Editing a nanobody against a hydrogenase maturation protease

The target is a hydrogenase maturation protease from Planctomycetaceae: MSEIRKQSRQPTMLIAGLGSSHGDDQFGWEVIDRLQGCDVRLKKITHSQALLNHLDTITHLIICDANSETSHEPGEIACYTWPQLPELQRIPASSHASSLTGTLELATETFPDLMKIHIWTVTGKNWEPLSSMSPQVLSAAKDVAELLQRNEIEPHTRGLQNPQFNRVGEFDA

The starting nanobody, numbered sequentially along its chain: DVQLQESGGGLVQAGGSLRLSCAASGSVDRFFKMGWWRQAPGKEREFVARIYGGRITNLADSVKGRFTISIDSAENTLALQMNRLKPEDTAVYYCFARDPGDYWGQGTQVTVSS

This is the structural model for those sequences.
């Protein structure tokens, strides 16, 4: 494939960690901490609706979130492509938590630049207020950060750093 | 649909080694998550090892240092190298893959004698 120029819209990635300070619900925030210094936009959020404040011009959204999936082992990682996620569930850290599914439905209606949404989850087992992450979930956060760098961030960054040879303004026949 | 076929099971003396393989219909590289579970008679199926993105591995505590999980892209298989086997490792070993549904193999018997 040899398209020598791209559309005027640039791909823009946001990685959001959804979580709280309670036990394994810290997973998403820990992933974000481990990604500091990468050349992508990073946000920690406490409830899914906060995503709507950060999606302007975003084309690629990645969400990291802990859940209590009963068919998975604690610390088990999963990655989903929206909308192939009929049963996303999260143990809320507070009464203000809202459904990620509902928020993503609204986001796709509101922000037409969104082209790809991935959701990375870990199965948690500890939700005690203000407690530490379980060892399995902490290990998973390290693994997810590495997988995101290799599978999402590095390919995205290469696309931004290696533009077509004939850039904007050279549309010769 | 995806079909998984295990091979490499058998009878082995304690302290010995076995290598299990799992062939998939289609490319093993398509699966974000693959792994091995085992089930001993009268017990529930338990996690043994898993591999994410063909690279990041996670092993159950009971097998760390003895078992290694890997993807062989040239042979299009998931492998489990089992060293220093113990009678407690005796079980049916099942291959597992996810994309996006769960797929299980039929299982292969591993028997470790004293």
């Amino acid at each position: 494939m040899s398209e020598i120029r791209k559309q005027s819209r640039q791909p823009t990635m946001l990685i959001a960690g959804l979580g709280s300070s309670h036990g394994d619900d810290q997973f998403g925030w820990e992933v974000i901490d481990r990604l500091q210094g990468c050349d992508v936009r990073l946000k920690k959020i406490t409830h899914s609706q906060a995503l709507l404040n950060h999606l302007d011009t975003i084309t690629h959204l990645i969400i990291c979130d802990a859940n209590s999936e009963t068919s998975h082992e604690p610390g088990e990682i999963a990655c989903y492509t929206w909308p192939q996620l009929p049963e996303l569930q999260r143990i809320p850290a507070s009464s203000h938590a809202s459904s990620l599914t509902g928020t993503l439905e609204l986001a796709t209606e509101t922000f037409p630049d969104l082209m790809k949404i991935h959701i990375w989850t870990v199965t948690g087992k500890n939700w005690e207020p203000l407690s530490s992450m379980s060892p399995q979930v902490l290990s998973a956060a390290k693994d997810v950060a590495e997988l995101l760098q290799r599978n999402e961030i590095e390919p995205h960054t290469r696309g931004l750093q290696n533009p077509q040879f004939n850039r904007v303004g050279e549309f010769d026949a | 649909d995806v079909q998984l076929q295990e091979s490499g099971g058998g009878l082995v003396q304690a302290g010995g080694s076995l290598r299990l393989s799992c062939a998939a219909s289609g490319s093993v590289d398509r699966f974000f998550k693959m792994g091995w579970w085992r089930q001993a008679p009268g017990k529930e199926r338990e996690f043994v090892a898993r591999i994410y993105g063909g690279r990041i591995t996670n092993l159950a505590d009971s097998v760390k240092g003895r078992f290694t999980i890997s993807i062989d892209s040239a042979e299009n298989t998931l492998a489990l190298q089992m060293n220093r086997l113990k009678p407690e490792d005796t079980a049916v070993y099942y291959c597992f893959a996810r994309d996006p549904g769960d797929y299980w193999g039929q299982g292969t018997q591993v028997t470790v004698s004293s």

All structures and binding changes here are computed predictions, not measurements.

Round 1 edits the binder with Phe32Leu/Arg50Tyr/Ile56Leu and is predicted to be harmful. In the parent sequence, the best design so far, Phe32 rests against target Ile77, Ala78, Cys79, Trp120 and Leu147, while binder Arg50 forms a salt bridge with target Glu76. A smaller leucine and an uncharged tyrosine may weaken both contacts, but the variant cannot be placed reliably. The parent stays.

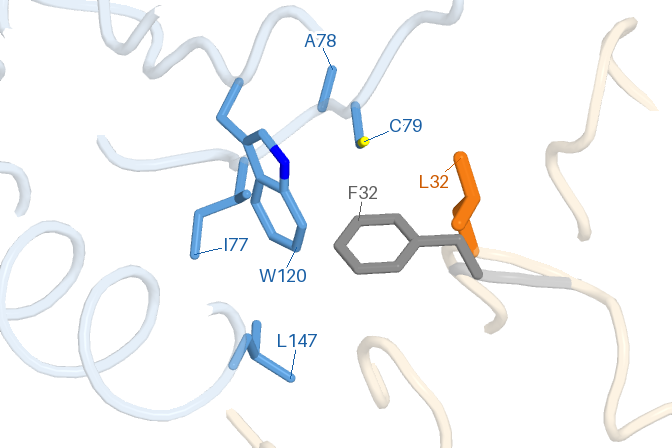
Phe32Leu is overlaid on the parent pose, with the old side chain gray, the new one orange and target residues, including Ile77 and Trp120, blue. These views use one predicted model apiece and draw its polar contacts as dashes; the description keeps to bonds found in a majority of the models.

Round 2, Phe32Tyr/Arg55Lys/Ile56Leu, is expected to reduce affinity. Tyrosine would bring a hydroxyl to a largely nonpolar patch, and lysine keeps a positive charge near target Arg150. With no dependable pose, neither can be singled out.

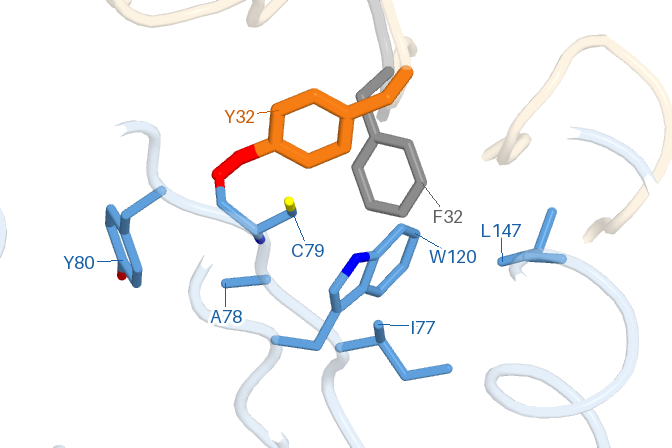
Phe32Tyr appears with target Ile77, Tyr80 and Trp120.

In round 3, Phe32Leu/Lys33Leu/Arg55Val is predicted to diminish binding. Binder Lys33 pairs with target Glu76 and hydrogen-bonds to the backbone of target Ile77. A leucine side chain can do neither, though the new contacts are uncertain.

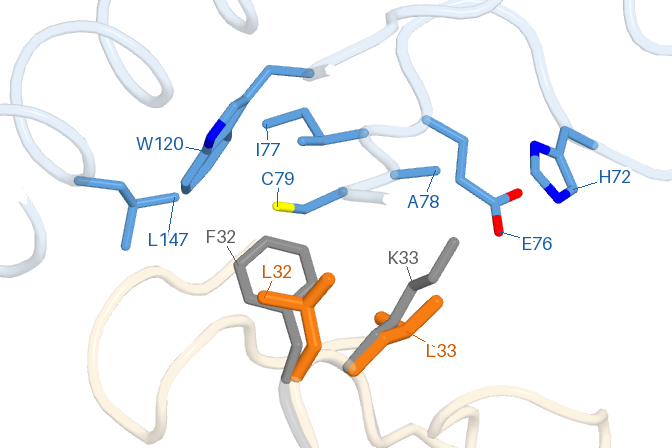
Phe32Leu/Lys33Leu is overlaid on the parent pose near target Glu76, Ile77 and Trp120.

Round 4 tries Phe32Leu/Arg50Glu/Ile56Leu, which is predicted to be harmful. No clear pose emerges, but reversing the charge at binder position 50 could turn attraction to target Glu76 into repulsion.

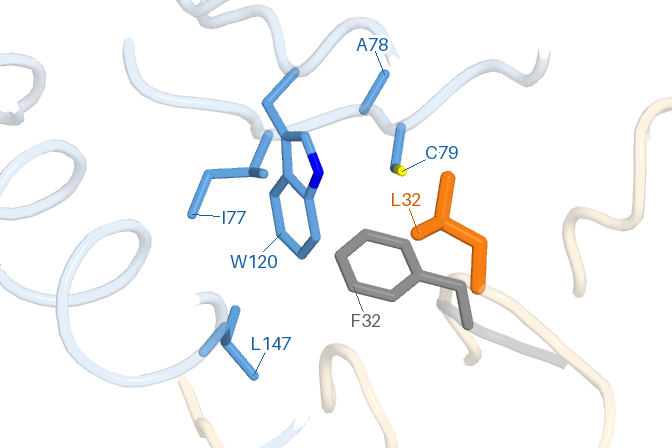
Phe32Leu is laid onto the parent pose beside target Cys79 and Trp120.

Arg50Phe/Arg55Trp/Arg98Asp, in round 5, is expected to reduce affinity. It removes the arginines that meet target Glu76, Arg150 and His72, respectively. Where their replacements sit is unresolved, and the starting design remains the parent.

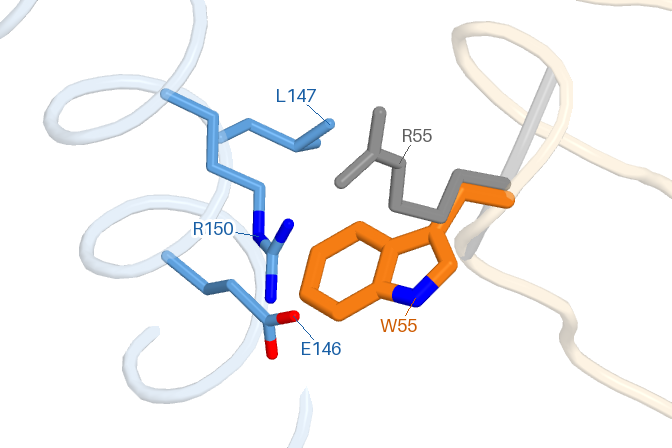
Arg55Trp is overlaid on the parent pose near target Glu146, Leu147 and Arg150.

Round 6, Lys33Gln/Arg55Gln/Pro100Gln, is predicted to boost binding. In the binder's CDR1 loop, Gln33 hydrogen-bonds to target Glu76 in place of the salt bridge. In CDR2, Gln55 still lies against target Arg150 and adds a hydrogen bond to target Asn151; being neutral, it plausibly relieves repulsion between the arginines. In CDR3, Gln100 only grazes target Gln84. The pose shifts, bringing binder Arg98 snugly against target His72. The edits share the credit and all enter the parent sequence.

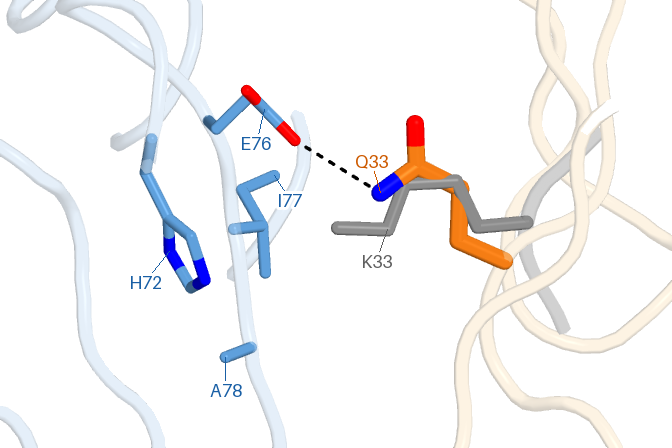
Lys33Gln appears with target His72, Glu76 and Ile77.

Round 7 makes Arg30Ser/Gly53Leu/Asp99Trp and is expected to enhance affinity greatly. Binder Gly53, lacking a side chain, only brushes target Phe171. In a shifted pose, Leu53 nestles against target Leu147, Asn151 and Phe171. Binder Ser30 gives up arginine's faint contacts with target Glu170 and Phe171, and position 99 has no lasting contact before or after. Burying nonpolar surface at position 53 is a likely explanation, although that edit is not tested alone. All three edits are carried forward.

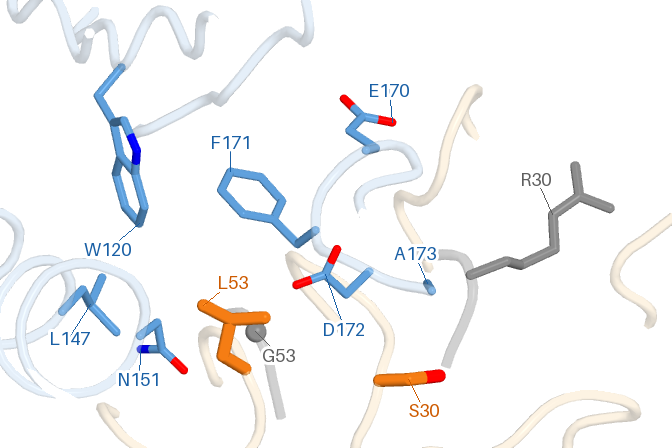
Gly53Leu/Arg30Ser appears with target Leu147, Asn151, Glu170 and Phe171.

In round 8, Ser30Leu/Tyr52Phe/Gln100Ser is predicted to be very harmful. Binder Tyr52 hydrogen-bonds to the backbone of target Ile77 and leans on target Ile77 and Leu147. Phe52 lacks that bond and, in a different pose, meets target Ile77, Ala78, Cys79 and Trp120. The other edited positions have no stable contact, suggesting that the tyrosine hydroxyl helps position the binder. The parent is kept.

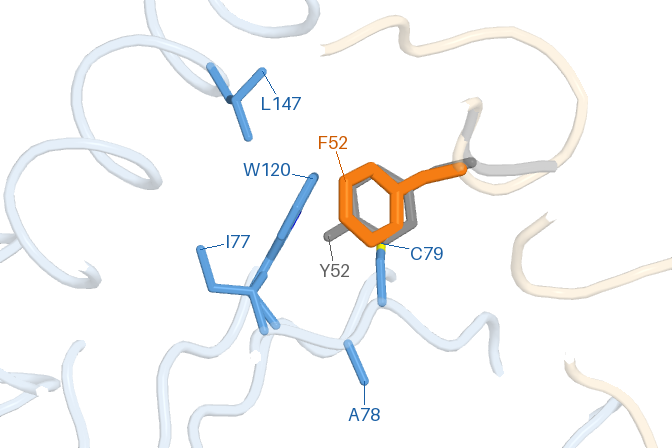
Tyr52Phe appears near target Ile77 and Trp120, with the old binder laid onto the new pose.

Round 9, Arg50Asn/Leu53Phe/Arg98Tyr, is predicted to diminish binding sharply. By now binder Arg50 only skims target Glu76, and binder Arg98 supplies the salt bridge, which tyrosine cannot. Phenylalanine may also be too bulky at position 53, but the variant has no trustworthy placement.

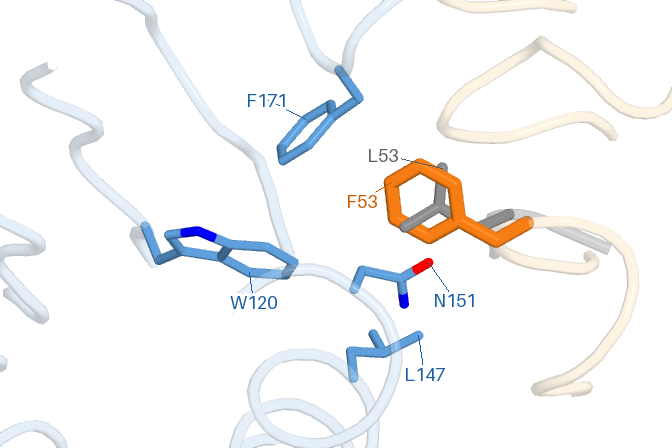
Leu53Phe is overlaid on the parent pose beside target Leu147, Asn151 and Phe171.

With Tyr52Ile/Leu53Lys/Trp99Tyr, round 10 is expected to reduce affinity greatly. The pose is uncertain. Losing the binder's Tyr52 hydroxyl and bringing a charge toward nonpolar target Leu147 and Phe171 are both plausible costs.

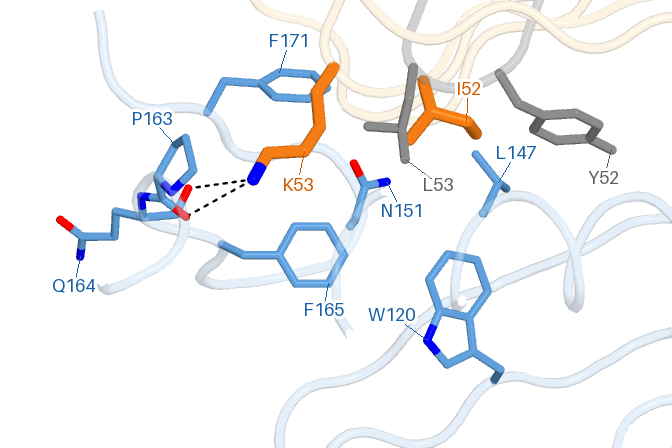
Leu53Lys/Tyr52Ile appears with target Trp120, Leu147 and Phe171.

Round 11 tries Arg50Lys/Gln55Arg/Arg98Thr, predicted to be very harmful. It restores a positive side chain near target Arg150 and removes the arginine engaging target His72 and Glu76. Either could matter, and no reliable structure separates them.

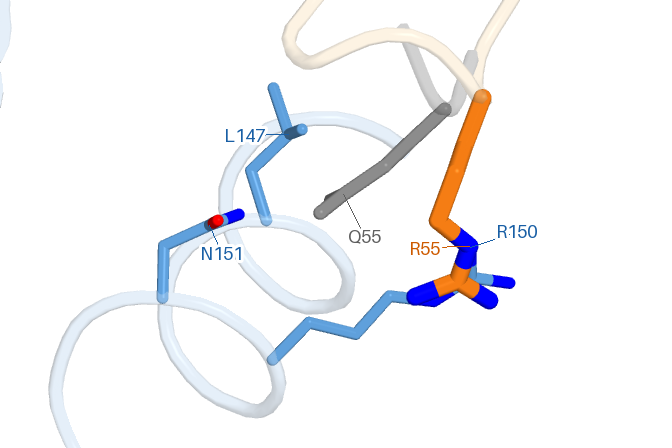
Gln55Arg is laid onto the parent pose near target Arg150 and Asn151.

Tyr52Phe/Ile56Val/Trp99Phe, in round 12, is predicted to diminish binding severely. Valine shortens the side chain lying along target Asp143, Glu146 and Leu147. The new contacts are unresolved, but the shared edit with round 8 casts suspicion on losing the binder's Tyr52 hydroxyl.

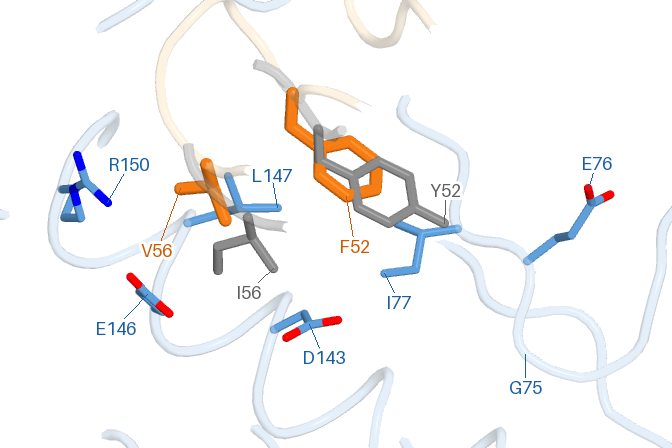
Tyr52Phe/Ile56Val appears with target Ile77, Asp143 and Leu147.

Round 13, Gln55Arg/Trp99Asp/Gln100Pro, is expected to reduce affinity steeply. These reversions leave no convincing pose. Repulsion from target Arg150 may return. Binder positions 99 and 100 have no steady contacts in the parent, so contacts cannot explain any part they play.

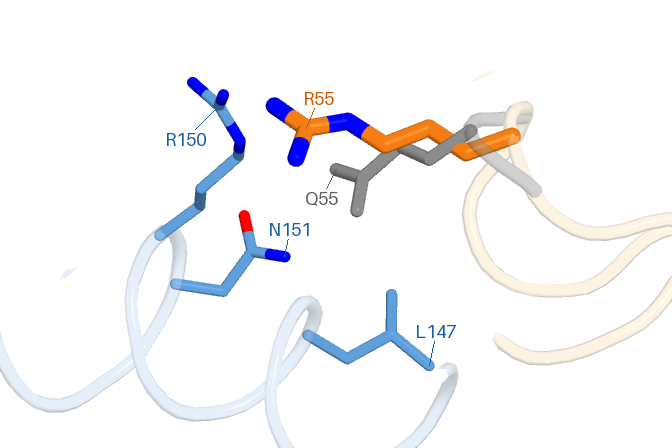
Gln55Arg appears with target Leu147, Arg150 and Asn151.

In round 14, Arg50Tyr/Gln55Trp/Arg98Ser is predicted to be very harmful. Serine cannot keep the salt bridge to target Glu76, and tryptophan may not reproduce glutamine's hydrogen bond to target Asn151. Both ideas rest on the parent's contacts, since the variant's are uncertain.

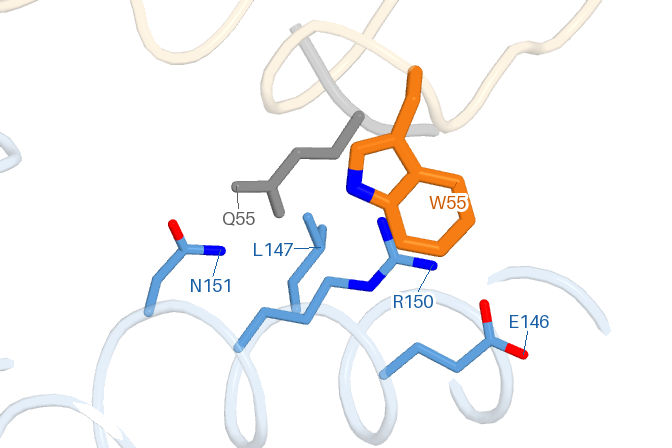
Gln55Trp is overlaid on the parent pose beside target Arg150 and Asn151.

Round 15 makes Gln33Phe/Tyr52Trp/Leu53Tyr and is predicted to diminish binding greatly. It replaces the binder's hydrogen-bonding partners for target Glu76 and Ile77 at positions 33 and 52. The larger rings may also crowd the interface, though no firm pose confirms this.

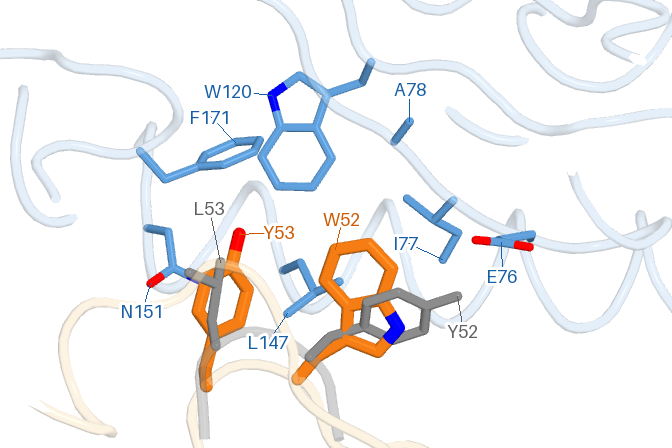
Tyr52Trp/Leu53Tyr is laid onto the parent pose near target Ile77, Leu147 and Phe171.

Round 16, Leu53Ile/Ile56Val/Arg98Trp, is predicted to be harmless, leaving binding about the same. Binder Ile53 keeps target Leu147 and Asn151 but loses Phe171, while binder Val56 retains isoleucine's partners. Binder Trp98 leaves target His72 and Glu76 to lie against target Ala78, Cys79 and Tyr80. As the pose shifts, binder Gln100 hydrogen-bonds to the backbone of target Cys79, and binder Asp102 to target His72. These gains may offset the losses. The parent sequence stays.

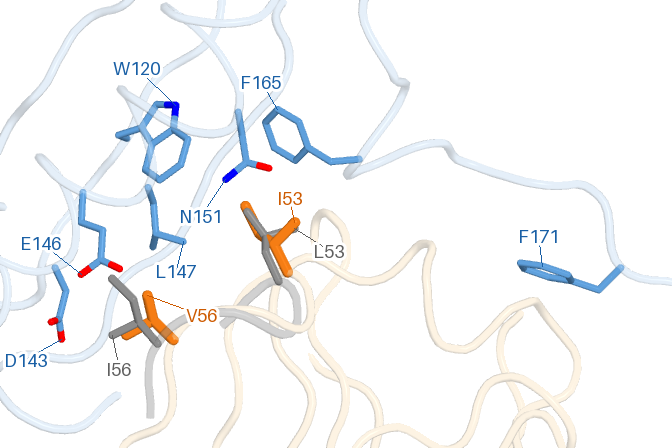
Leu53Ile/Ile56Val appears with target Asp143, Leu147, Asn151 and Phe171.

In round 17, Ser30Trp/Phe32Ile/Ile56Asn is expected to reduce affinity greatly. Binder Trp30 gains contact with target Arg167 and Phe171, and binder Asn56 hydrogen-bonds to target Asp143 and Glu146. However, binder Ile32 loses phenylalanine's reach to target Ile77 and Phe171, and the shifted pose separates binder Trp37 from target Glu73. The new contacts apparently do not repay the lost packing, perhaps because polar groups must shed water to pair.

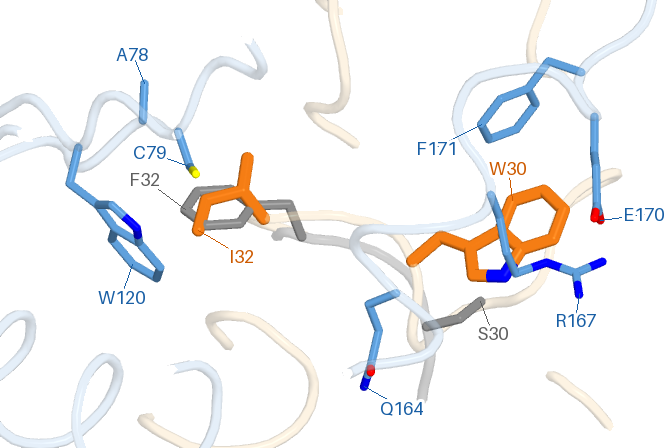
Phe32Ile/Ser30Trp appears with target Trp120, Arg167 and Phe171.

The best design comes from round 7 and carries Arg30Ser/Lys33Gln/Gly53Leu/Arg55Gln/Asp99Trp/Pro100Gln. It is predicted to bind far better than the start, with moderate confidence in its modelled interface.

Its sequence is: DVQLQESGGGLVQAGGSLRLSCAASGSVDSFFQMGWWRQAPGKEREFVARIYLGQITNLADSVKGRFTISIDSAENTLALQMNRLKPEDTAVYYCFARWQGDYWGQGTQVTVSS

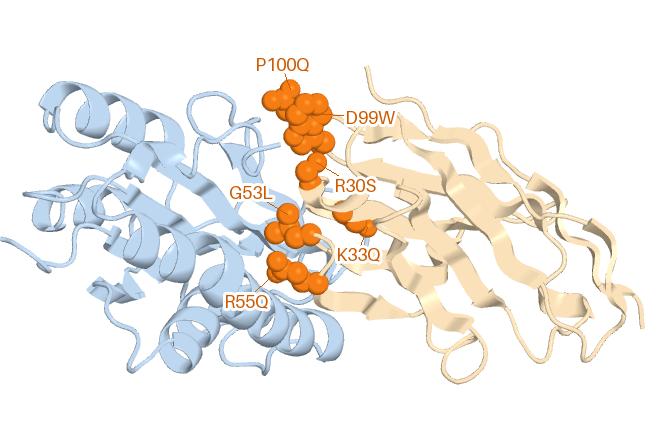
The final complex shows the target in pale blue and the binder in pale orange, with side chains that differ from the start as orange spheres.

Against this target, the predictions favor a nonpolar core with polar edges, although every preference is inferred from grouped edits. In the core, they favor aromatic binder Phe32 over the target strands bearing Ile77 and Trp120, and binder Tyr52 bonded to the target's Ile77 backbone. Branched aliphatic side chains suit the target helix around Leu147: leucine or isoleucine at binder position 53, and isoleucine or possibly valine at 56.

At the edges, they favor neutral glutamines at binder positions 33 and 55, bonding to target Glu76 and Asn151. Binder Arg98 engages target His72 and Glu76, with tryptophan a possible alternative that packs elsewhere. Binder Trp37 and Asn58 add contacts with target Glu73 and Asp143, respectively. The predictions argue against shrinking binder Phe32, removing the Tyr52 hydroxyl, putting a ring or a lysine at position 53, or facing target Arg150 with a positive charge.